# Shaping a nanobody against a universal stress protein

The target is a universal stress protein from Aquificota, possibly a single domain of it.

Target sequence: MELRRIVVCVDFSAITPKVLDWAGEEAKRFGAKVELVHVLEETMPRLAQEMLDLHTLYDKLKEVTVKKLDELKEEIEGKFGIEAETKILNGEPFDAILDYLEETKPDLVMVGAHGKKGVRRILLGSVSEKVARKSPVNVAIVKY

Starting nanobody: EVQLVESGGGLVQAGGSLRLSCVASGIDSGHYSMAWYRQPPGNERDWVATIYYQLILYADSVKGRFTVSRDNAKNTLYLQMNSLEPEDTATYYCWDLRSGIWGQGTLVTVSS

Here is the predicted structure of the unmutated complex.
Amino acid sequence: MELRRIVVCVDFSAITPKVLDWAGEEAKRFGAKVELVHVLEETMPRLAQEMLDLHTLYDKLKEVTVKKLDELKEEIEGKFGIEAETKILNGEPFDAILDYLEETKPDLVMVGAHGKKGVRRILLGSVSEKVARKSPVNVAIVKY
Amino acid sequence: EVQLVESGGGLVQAGGSLRLSCVASGIDSGHYSMAWYRQPPGNERDWVATIYYQLILYADSVKGRFTVSRDNAKNTLYLQMNSLEPEDTATYYCWDLRSGIWGQGTLVTVSS
């Protein structure tokens, strides 16, 4: 089996650089393409955002996350000599990621096991845990 | 249940500094996305600054003067406000992106 397409779930946490390094190394080794995916957490519909004057924040978040994702793309392309792409999804992170994996069927999805949490280590974040349990494709969990 | 309590507001002269705090309860530490908003007298709430995971964003009107930070051990969001101007007079609110819950607000008055 060839590893041709790797999806990396990016949440801009402290483990993100390590997840990207693992993805870049695997992509270089197998000649795979990497896709960096971030889910914008929209907790309110647009009408409610306008009633509470929240749409400016969400528009700004989209602008910044697109830019940051492109920066990460360029970094791993340069560092590993691989091809990468970016994708922004909207909605609840777990549902959006699962729908995307079912629709596009990559060979591998990579997720981080932790951001550091307070005084206690959490083995998996809730999104990463759910992806590992329910993913229709193979999952690699990058640990600290 | 998420609860947010702002503090640190008060009266300050133009050019001065204040540090606001927002203590959060009912949330997990470490991975929260929170924002500061402000409501000038007689006006709508305006976005000021946000922490979104590891990303920090500012409204153009406060860039270079305000700094947002957090202390995960204390579940506290901070807003350091420097070079204050009379236009910064407002009630400042913190807002939790995940729950949609607002704090009660803390009043900042900047005199000329």
């Amino acid at each position: 089996m060839e590893l041709r397409r790797i999806v990396v779930c990016v949440d801009f946490s402290a483990i993100t650089p390590k997840v990207l390094d693992w993805a870049g190394e695997e992509a270089k080794r197998f000649g795979a393409k990497v896709e960096l995916v971030h889910v914008l957490e929209e907790t309110m519909p647009r009408l409610a955002q306008e009633m509470l004057d929240l749409h400016t924040l969400y528009d700004k978040l989209k602008e910044v996350t697109v830019k940051k994702l492109d920066e990460l793309k360029e970094e791993i392309e340069g560092k590993f000599g691989i091809e990468a792409e970016t994708k922004i999804l909207n909605g609840e992170p777990f549902d959006a990621i699962l729908d995307y994996l079912e629709e596009t069927k990559p060979d591998l999805v990579m997720v981080g096991a932790h951001g550091k949490k307070g005084v206690r280590r959490i083995l998996l974040g809730s999104v990463s845990e759910k992806v590992a349990r329910k993913s229709p494709v193979n999952v690699a969990i990058v640990k600290y | 249940e998420v609860q947010l309590v702002e503090s640190g507001g008060g009266l300050v002269q133009a050019g001065g500094s204040l540090r606001l705090s927002c203590v959060a309860s009912g949330i997990d530490s470490g991975h929260y996305s929170m924002a500061w908003y402000r409501q000038p007298p007689g006006n709508e709430r305006d976005w000021v600054a946000t922490i979104y995971y590891q990303l920090i964003l500012y409204a153009d009107s406060v860039k270079g003067r305000f700094t947002v930070s957090r202390d995960n051990a204390k579940n506290t969001l901070y807003l350091q406000m420097n070079s204050l101007e009379p236009e910064d007079t407002a009630t400042y609110y913190c807002w939790d992106l995940r729950s949609g819950i607002w704090g009660q607000g803390t009043l900042v008055t900047v005199s000329s």

The site combines a helical face (target L57, K60, L61, V64, T65, K68), a strand (target H38, E41) and a loop (target F12, S13). Numbering runs sequentially along each chain rather than by an antibody scheme, and residues belong to the binder unless labelled as the target's. All structures and binding changes here are computed, not measured. Each trial edits the best design so far, called the incumbent.

## CDR1 and CDR2 at the helix and strand

Trial 1 makes G30->P in CDR1 and T50->N in CDR2. G30 has no stable contact, while T50 rests on target L57. The variant is predicted to bind far more weakly than the starting design, which stays the incumbent. N50 still meets target L57 and P30 grazes target H114, but W95 loses target L57 and Y52 trades target T65 for L40 and the E41 backbone. A polar amide may suit the leucine poorly, or proline may distort CDR1.

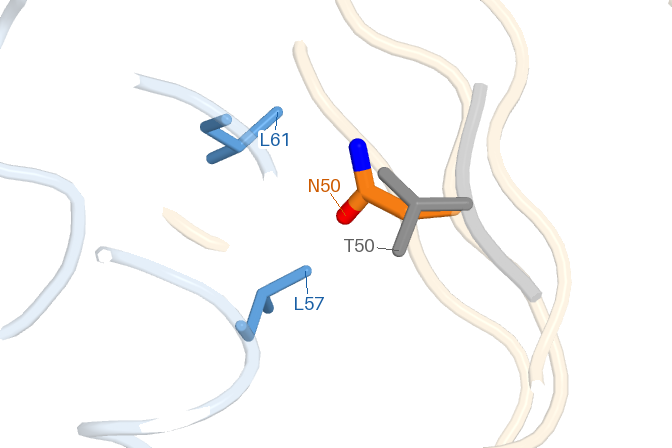
T50->N beside target L57 and L61, with the old side chain gray, the new one orange and target residues blue. Dashes in these pictures mark polar contacts in a single prediction; the text goes by what most predictions agree on, which may be fewer bonds.

Trial 2 makes H31->I in CDR1 and L57->F in CDR2. H31 brushes target S13 and K116, and binder L57 lies against target K60, L61 and V64. With these edits, predicted binding improves, and both enter the incumbent. I31 finds no stable partner, F57 keeps the leucine's partners, and Y52 gains target F12. The broader ring may cover the helix better, though its effect is not isolated.

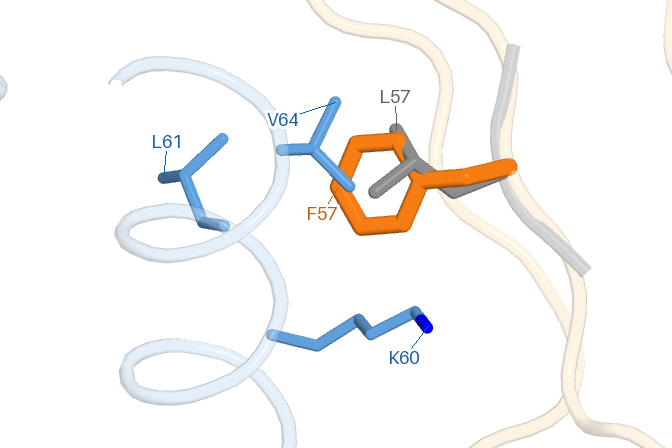
L57->F with target K60, L61 and V64.

Trial 3 combines S29->T in CDR1 with Y52->F in CDR2. S29 is free of stable contacts, whereas Y52 nestles among target F12, H38, L61 and T65 and hydrogen-bonds to that histidine. Against the incumbent, the variant loses heavily on predicted binding and has no reliable placement on the target. Phenylalanine lacks the hydroxyl, so a lost hydrogen bond is a plausible cause.

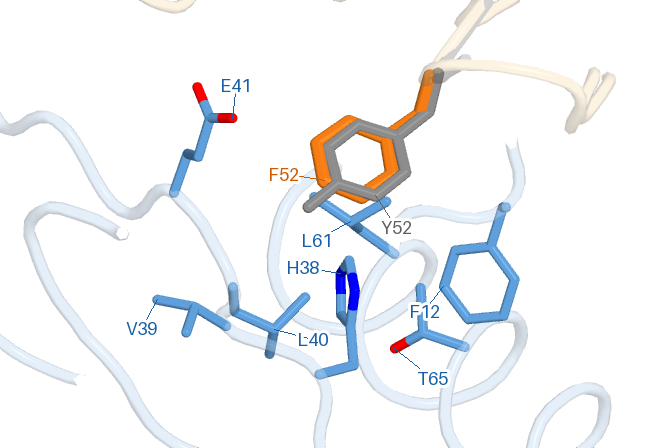
Y52->F laid onto the earlier pose, near target F12, H38, L61 and T65.

Trial 4 makes S29->P, at the same free position, and F57->I, replacing the ring on target K60, L61 and V64. The modelled binder plausibly holds the target less well, so the incumbent stands. P29 stays unengaged and I57 keeps the ring's partners, but Y52 loses target F12. That contact came and went with F57, suggesting that the ring helps seat CDR2.

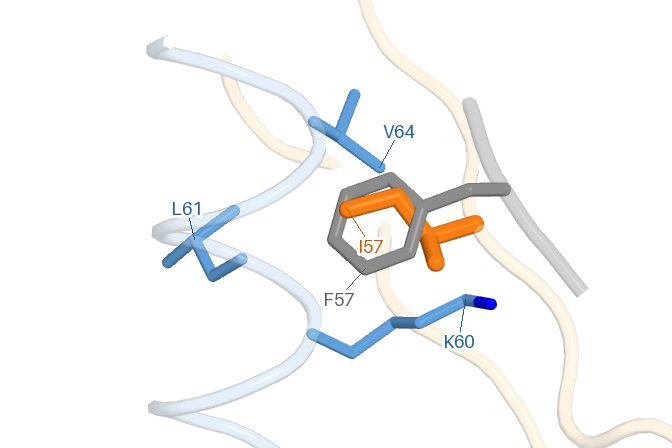
F57->I with target K60, L61 and V64.

## The acidic edge and the neighbouring pocket

Trial 5 makes Y53->R in CDR2 and R98->I in CDR3. Y53 leans on target D11 and F12, and R98 forms a salt bridge with target E41. Weaker binding is expected, and the edits are dropped. The pose shifts, R53 keeps only target F12, and I98 touches target E41 without balancing its charge. Losing the salt bridge may contribute.

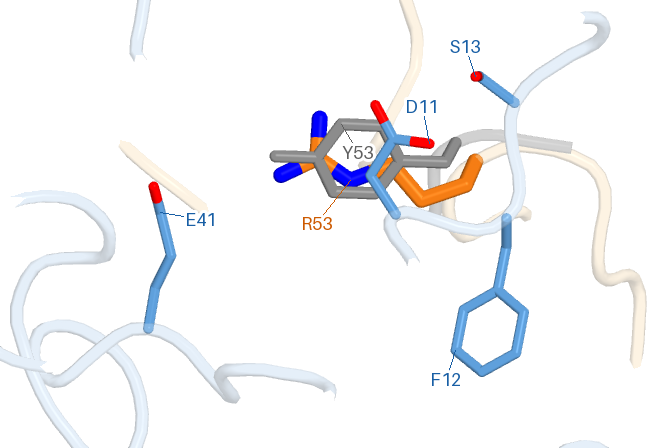
Y53->R with target D11, F12, S13 and E41.

Trial 6 makes S29->A, Y52->R and, in CDR3, S99->T. S29 has no stable partner, Y52 occupies the pocket at target H38, and S99 skims target P45. If these edits are introduced, computed binding weakens sharply and no dependable pose emerges. A flexible, charged arginine is probably a poor substitute for a ring between target F12 and L61.

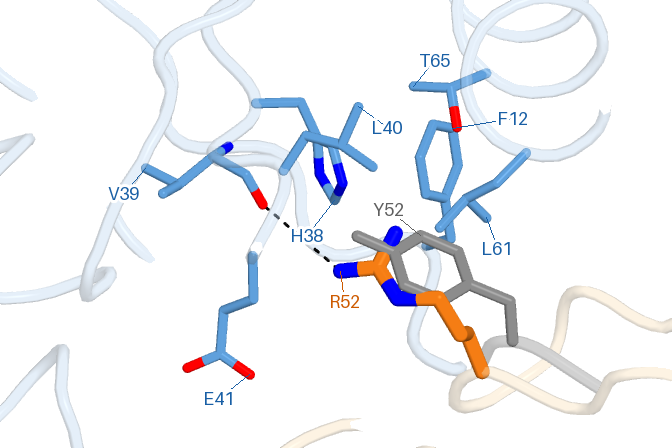
Y52->R near target F12, H38, L61 and T65.

Trial 7 pairs Y52->R with Q54->V and S99->I. Besides the pocket tyrosine and the serine near target P45, this replaces a CDR2 glutamine that lies along target F12, S13 and A14 and makes a backbone-to-backbone hydrogen bond with that phenylalanine. The variant again falls far behind the incumbent in predicted binding, with an uncertain pose. The edit shared with trial 6, Y52->R, is the leading suspect.

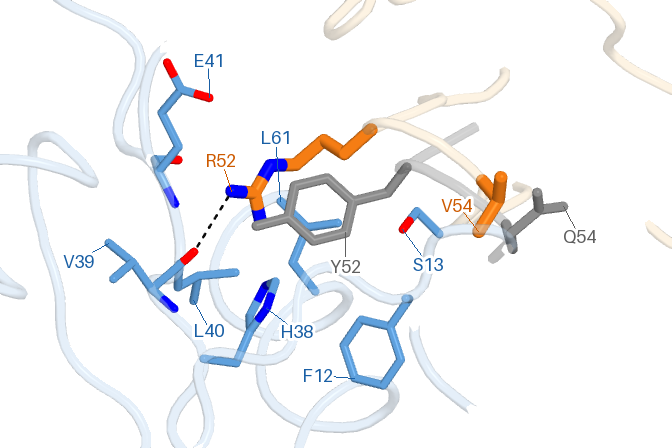
Y52->R and Q54->V near target F12, S13, H38 and L61.

## The CDR3 rim and the surface around target F12

Trial 8 makes A35->T in CDR1 and G100->W in CDR3. A35 lightly meets target L57, and G100 skirts target P45 and L47. The binder is predicted to hold the target about as well as before, so neither edit is kept. T35 remains a glancing contact, while W100 spreads over target T43, M44, P45 and A48. The contacts do not explain why this added surface brings no gain.

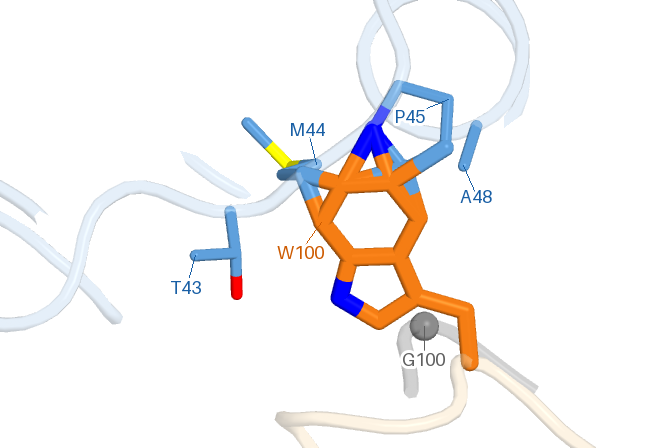
G100->W with target T43, M44, P45 and A48.

Trial 9 makes L55->D in CDR2 and S99->I. L55 sits against target F12, V64 and K68, and S99 only grazes target P45. The variant is expected to bind much more weakly, and its position cannot be modelled reliably. Burying a carboxylate on this largely nonpolar patch is probably costly despite the nearby lysine, although I99 may share the blame.

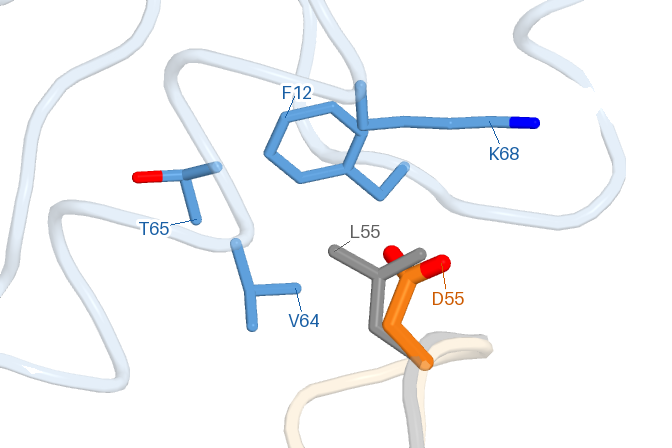
L55->D laid onto the earlier pose, with target F12, V64, T65 and K68.

Trial 10 makes Y32->W in CDR1, with Y53->G and Q54->E. Y32 has no stable contact, Y53 rests on target D11 and F12, and Q54 follows target F12, S13 and A14. With all three introduced, predicted binding improves, and they join the incumbent. W32 reaches target D11, G53 makes only faint contact, and E54 preserves the glutamine's contacts and backbone hydrogen bond. Removing the ring at 53 may leave room for tryptophan, but no single edit can be credited.

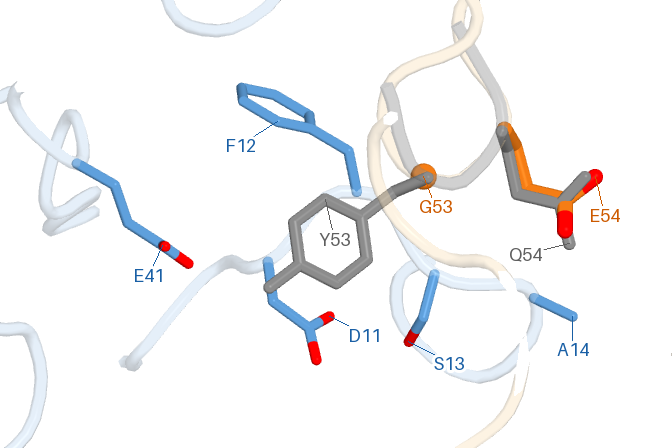
Q54->E and Y53->G with target D11, F12, S13, A14 and E41.

Trial 11 makes Y52->K and L55->N, replacing the tyrosine bonded to target H38 and the leucine on target V64, both of which touch target F12. Against the incumbent, predicted binding is far weaker, and no clear pose forms. Both edits add polarity where nonpolar surface seems to be needed.

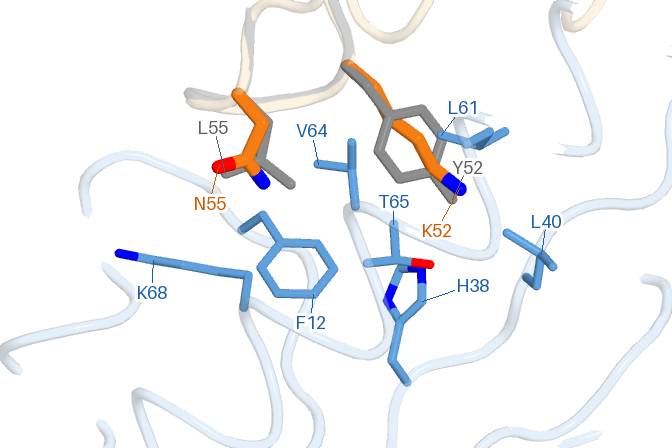
Y52->K and L55->N laid onto the earlier pose, near target F12, H38, L61, V64 and K68.

## CDR3 and the centre of the site

Trial 12 makes M34->L in CDR1 and L97->M in CDR3. M34 has no stable target contact, and L97 only brushes target T43, L57 and L61. The modelled binder plausibly binds better and becomes the incumbent. M97 settles against target M44 and L57, while L34 remains unengaged. Methionine's longer, unbranched chain may reach this nonpolar patch more easily, though L34 could help indirectly.

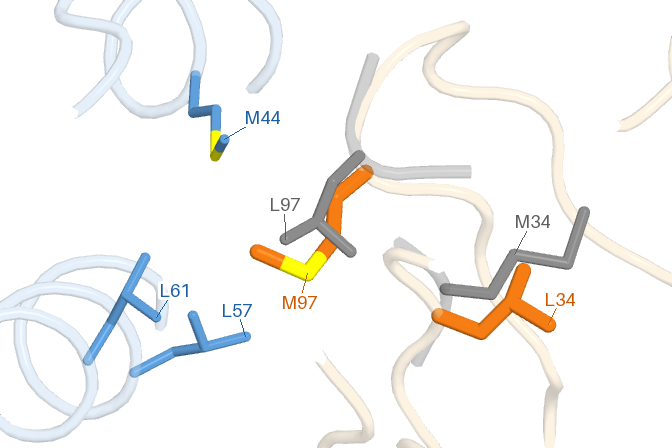
L97->M and M34->L with target M44, L57 and L61.

Trial 13 makes Y52->N and R98->N, replacing the partners of target H38 and E41, respectively. Much weaker binding is expected, with no trustworthy pose. Asparagine is probably too short to fill the pocket at 52, and it cannot form a salt bridge at 98.

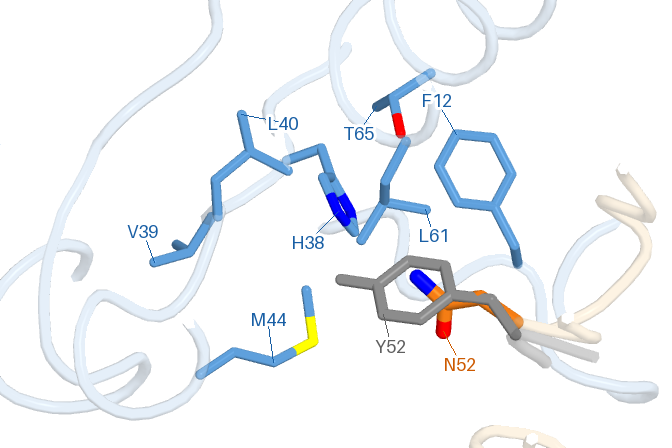
Y52->N near target F12, H38, L61 and T65.

Trial 14 makes Y52->V in the same pocket and G53->R, where glycine skims target D11 and F12. If both are introduced, computed binding drops steeply and the placement becomes uncertain. Valine offers neither a ring nor a hydroxyl, and arginine may crowd the adjacent loop.

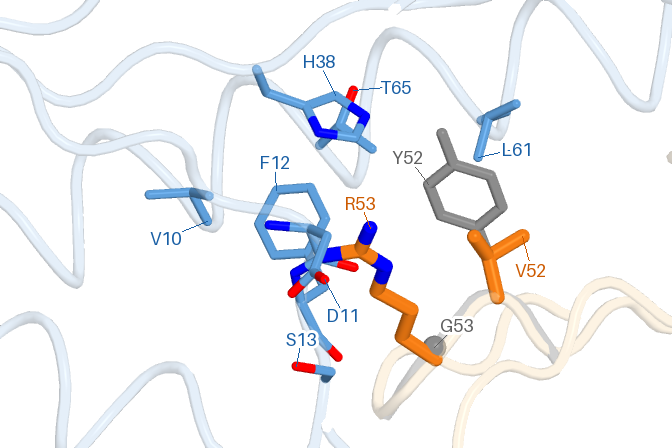
Y52->V and G53->R laid onto the earlier pose, near target D11, F12, H38 and L61.

## The outer loops and the CDR2 face

Trial 15 makes S29->P, G30->D and I31->E. In the incumbent, S29 now contacts target K116 and I31 contacts target D11, while G30 brushes target S13, H114 and G115. The variant ties on predicted binding and is not kept. P29 loses its partner, and D30 and E31 make only light contacts around target H114. This edge appears tolerant, or the effects cancel.

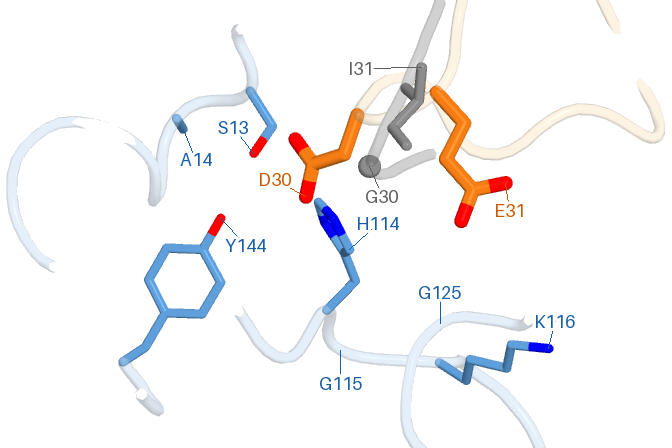
G30->D and I31->E near target S13, A14, H114, G125 and Y144.

Trial 16 makes I31->A, Y52->F and L55->P. The old residues touch target D11, the pocket at target H38, and the patch at target F12 and V64, respectively. The binder is predicted to hold the target far less well, without a credible pose. The hydroxyl at 52 is again missing, and proline may also bend CDR2.

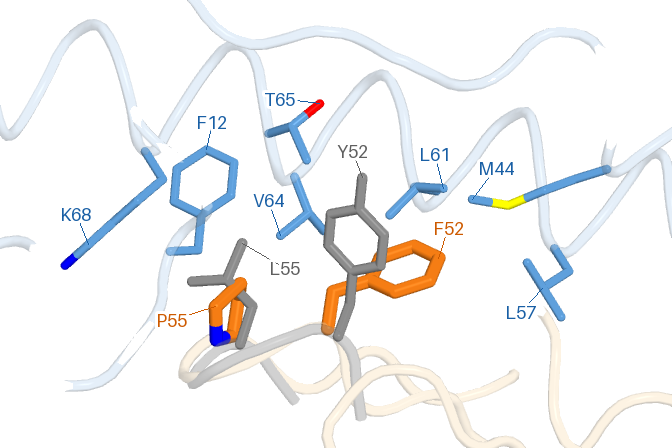
Y52->F and L55->P laid onto the earlier pose, near target F12, L61, V64, T65 and K68.

## The complete interface

The best design comes from trial 12 and carries H31->I, Y32->W, M34->L, Y53->G, Q54->E, L57->F and L97->M. Its modelled interface is well defined, and its predicted binding is far stronger than the starting design's.

Final nanobody: EVQLVESGGGLVQAGGSLRLSCVASGIDSGIWSLAWYRQPPGNERDWVATIYGELIFYADSVKGRFTVSRDNAKNTLYLQMNSLEPEDTATYYCWDMRSGIWGQGTLVTVSS

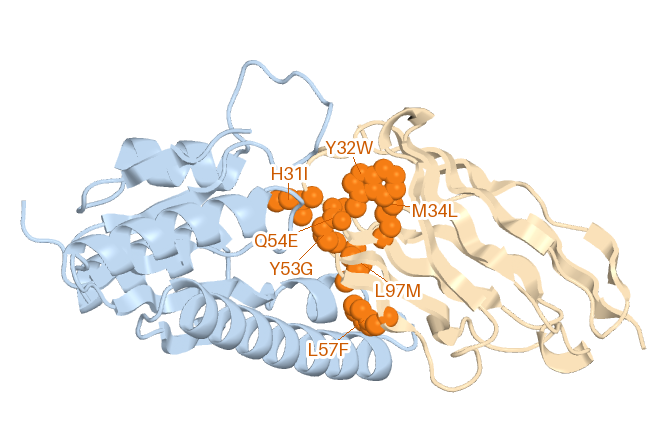
The whole final complex, with the target pale blue, the binder pale orange and side chains that differ from the start as orange spheres.

The predictions favor an interface built on CDR2. Tyrosine at 52 supplies both a ring against target F12 and L61 and a hydrogen bond to target H38. Every variant replacing it loses its modelled pose, although each carries other edits. Leucine at 55 and phenylalanine at 57 cover the nonpolar surface around target V64, while the backbone at 54 bonds to target F12. Glycine at 53 is favored in the company of W32 and E54.

Around this centre, the models favor methionine at 97 for target M44 and L57, and arginine at 98 for target E41. Framework Y37 and W47, with W95 in CDR3, continue the cover along the target helix. The changes to avoid are replacing Y52, putting a polar residue or proline at 55, and giving up the salt bridge at 98. Extra bulk at 100 and acidic residues at 30 and 31 bring no predicted gain in the combinations tried.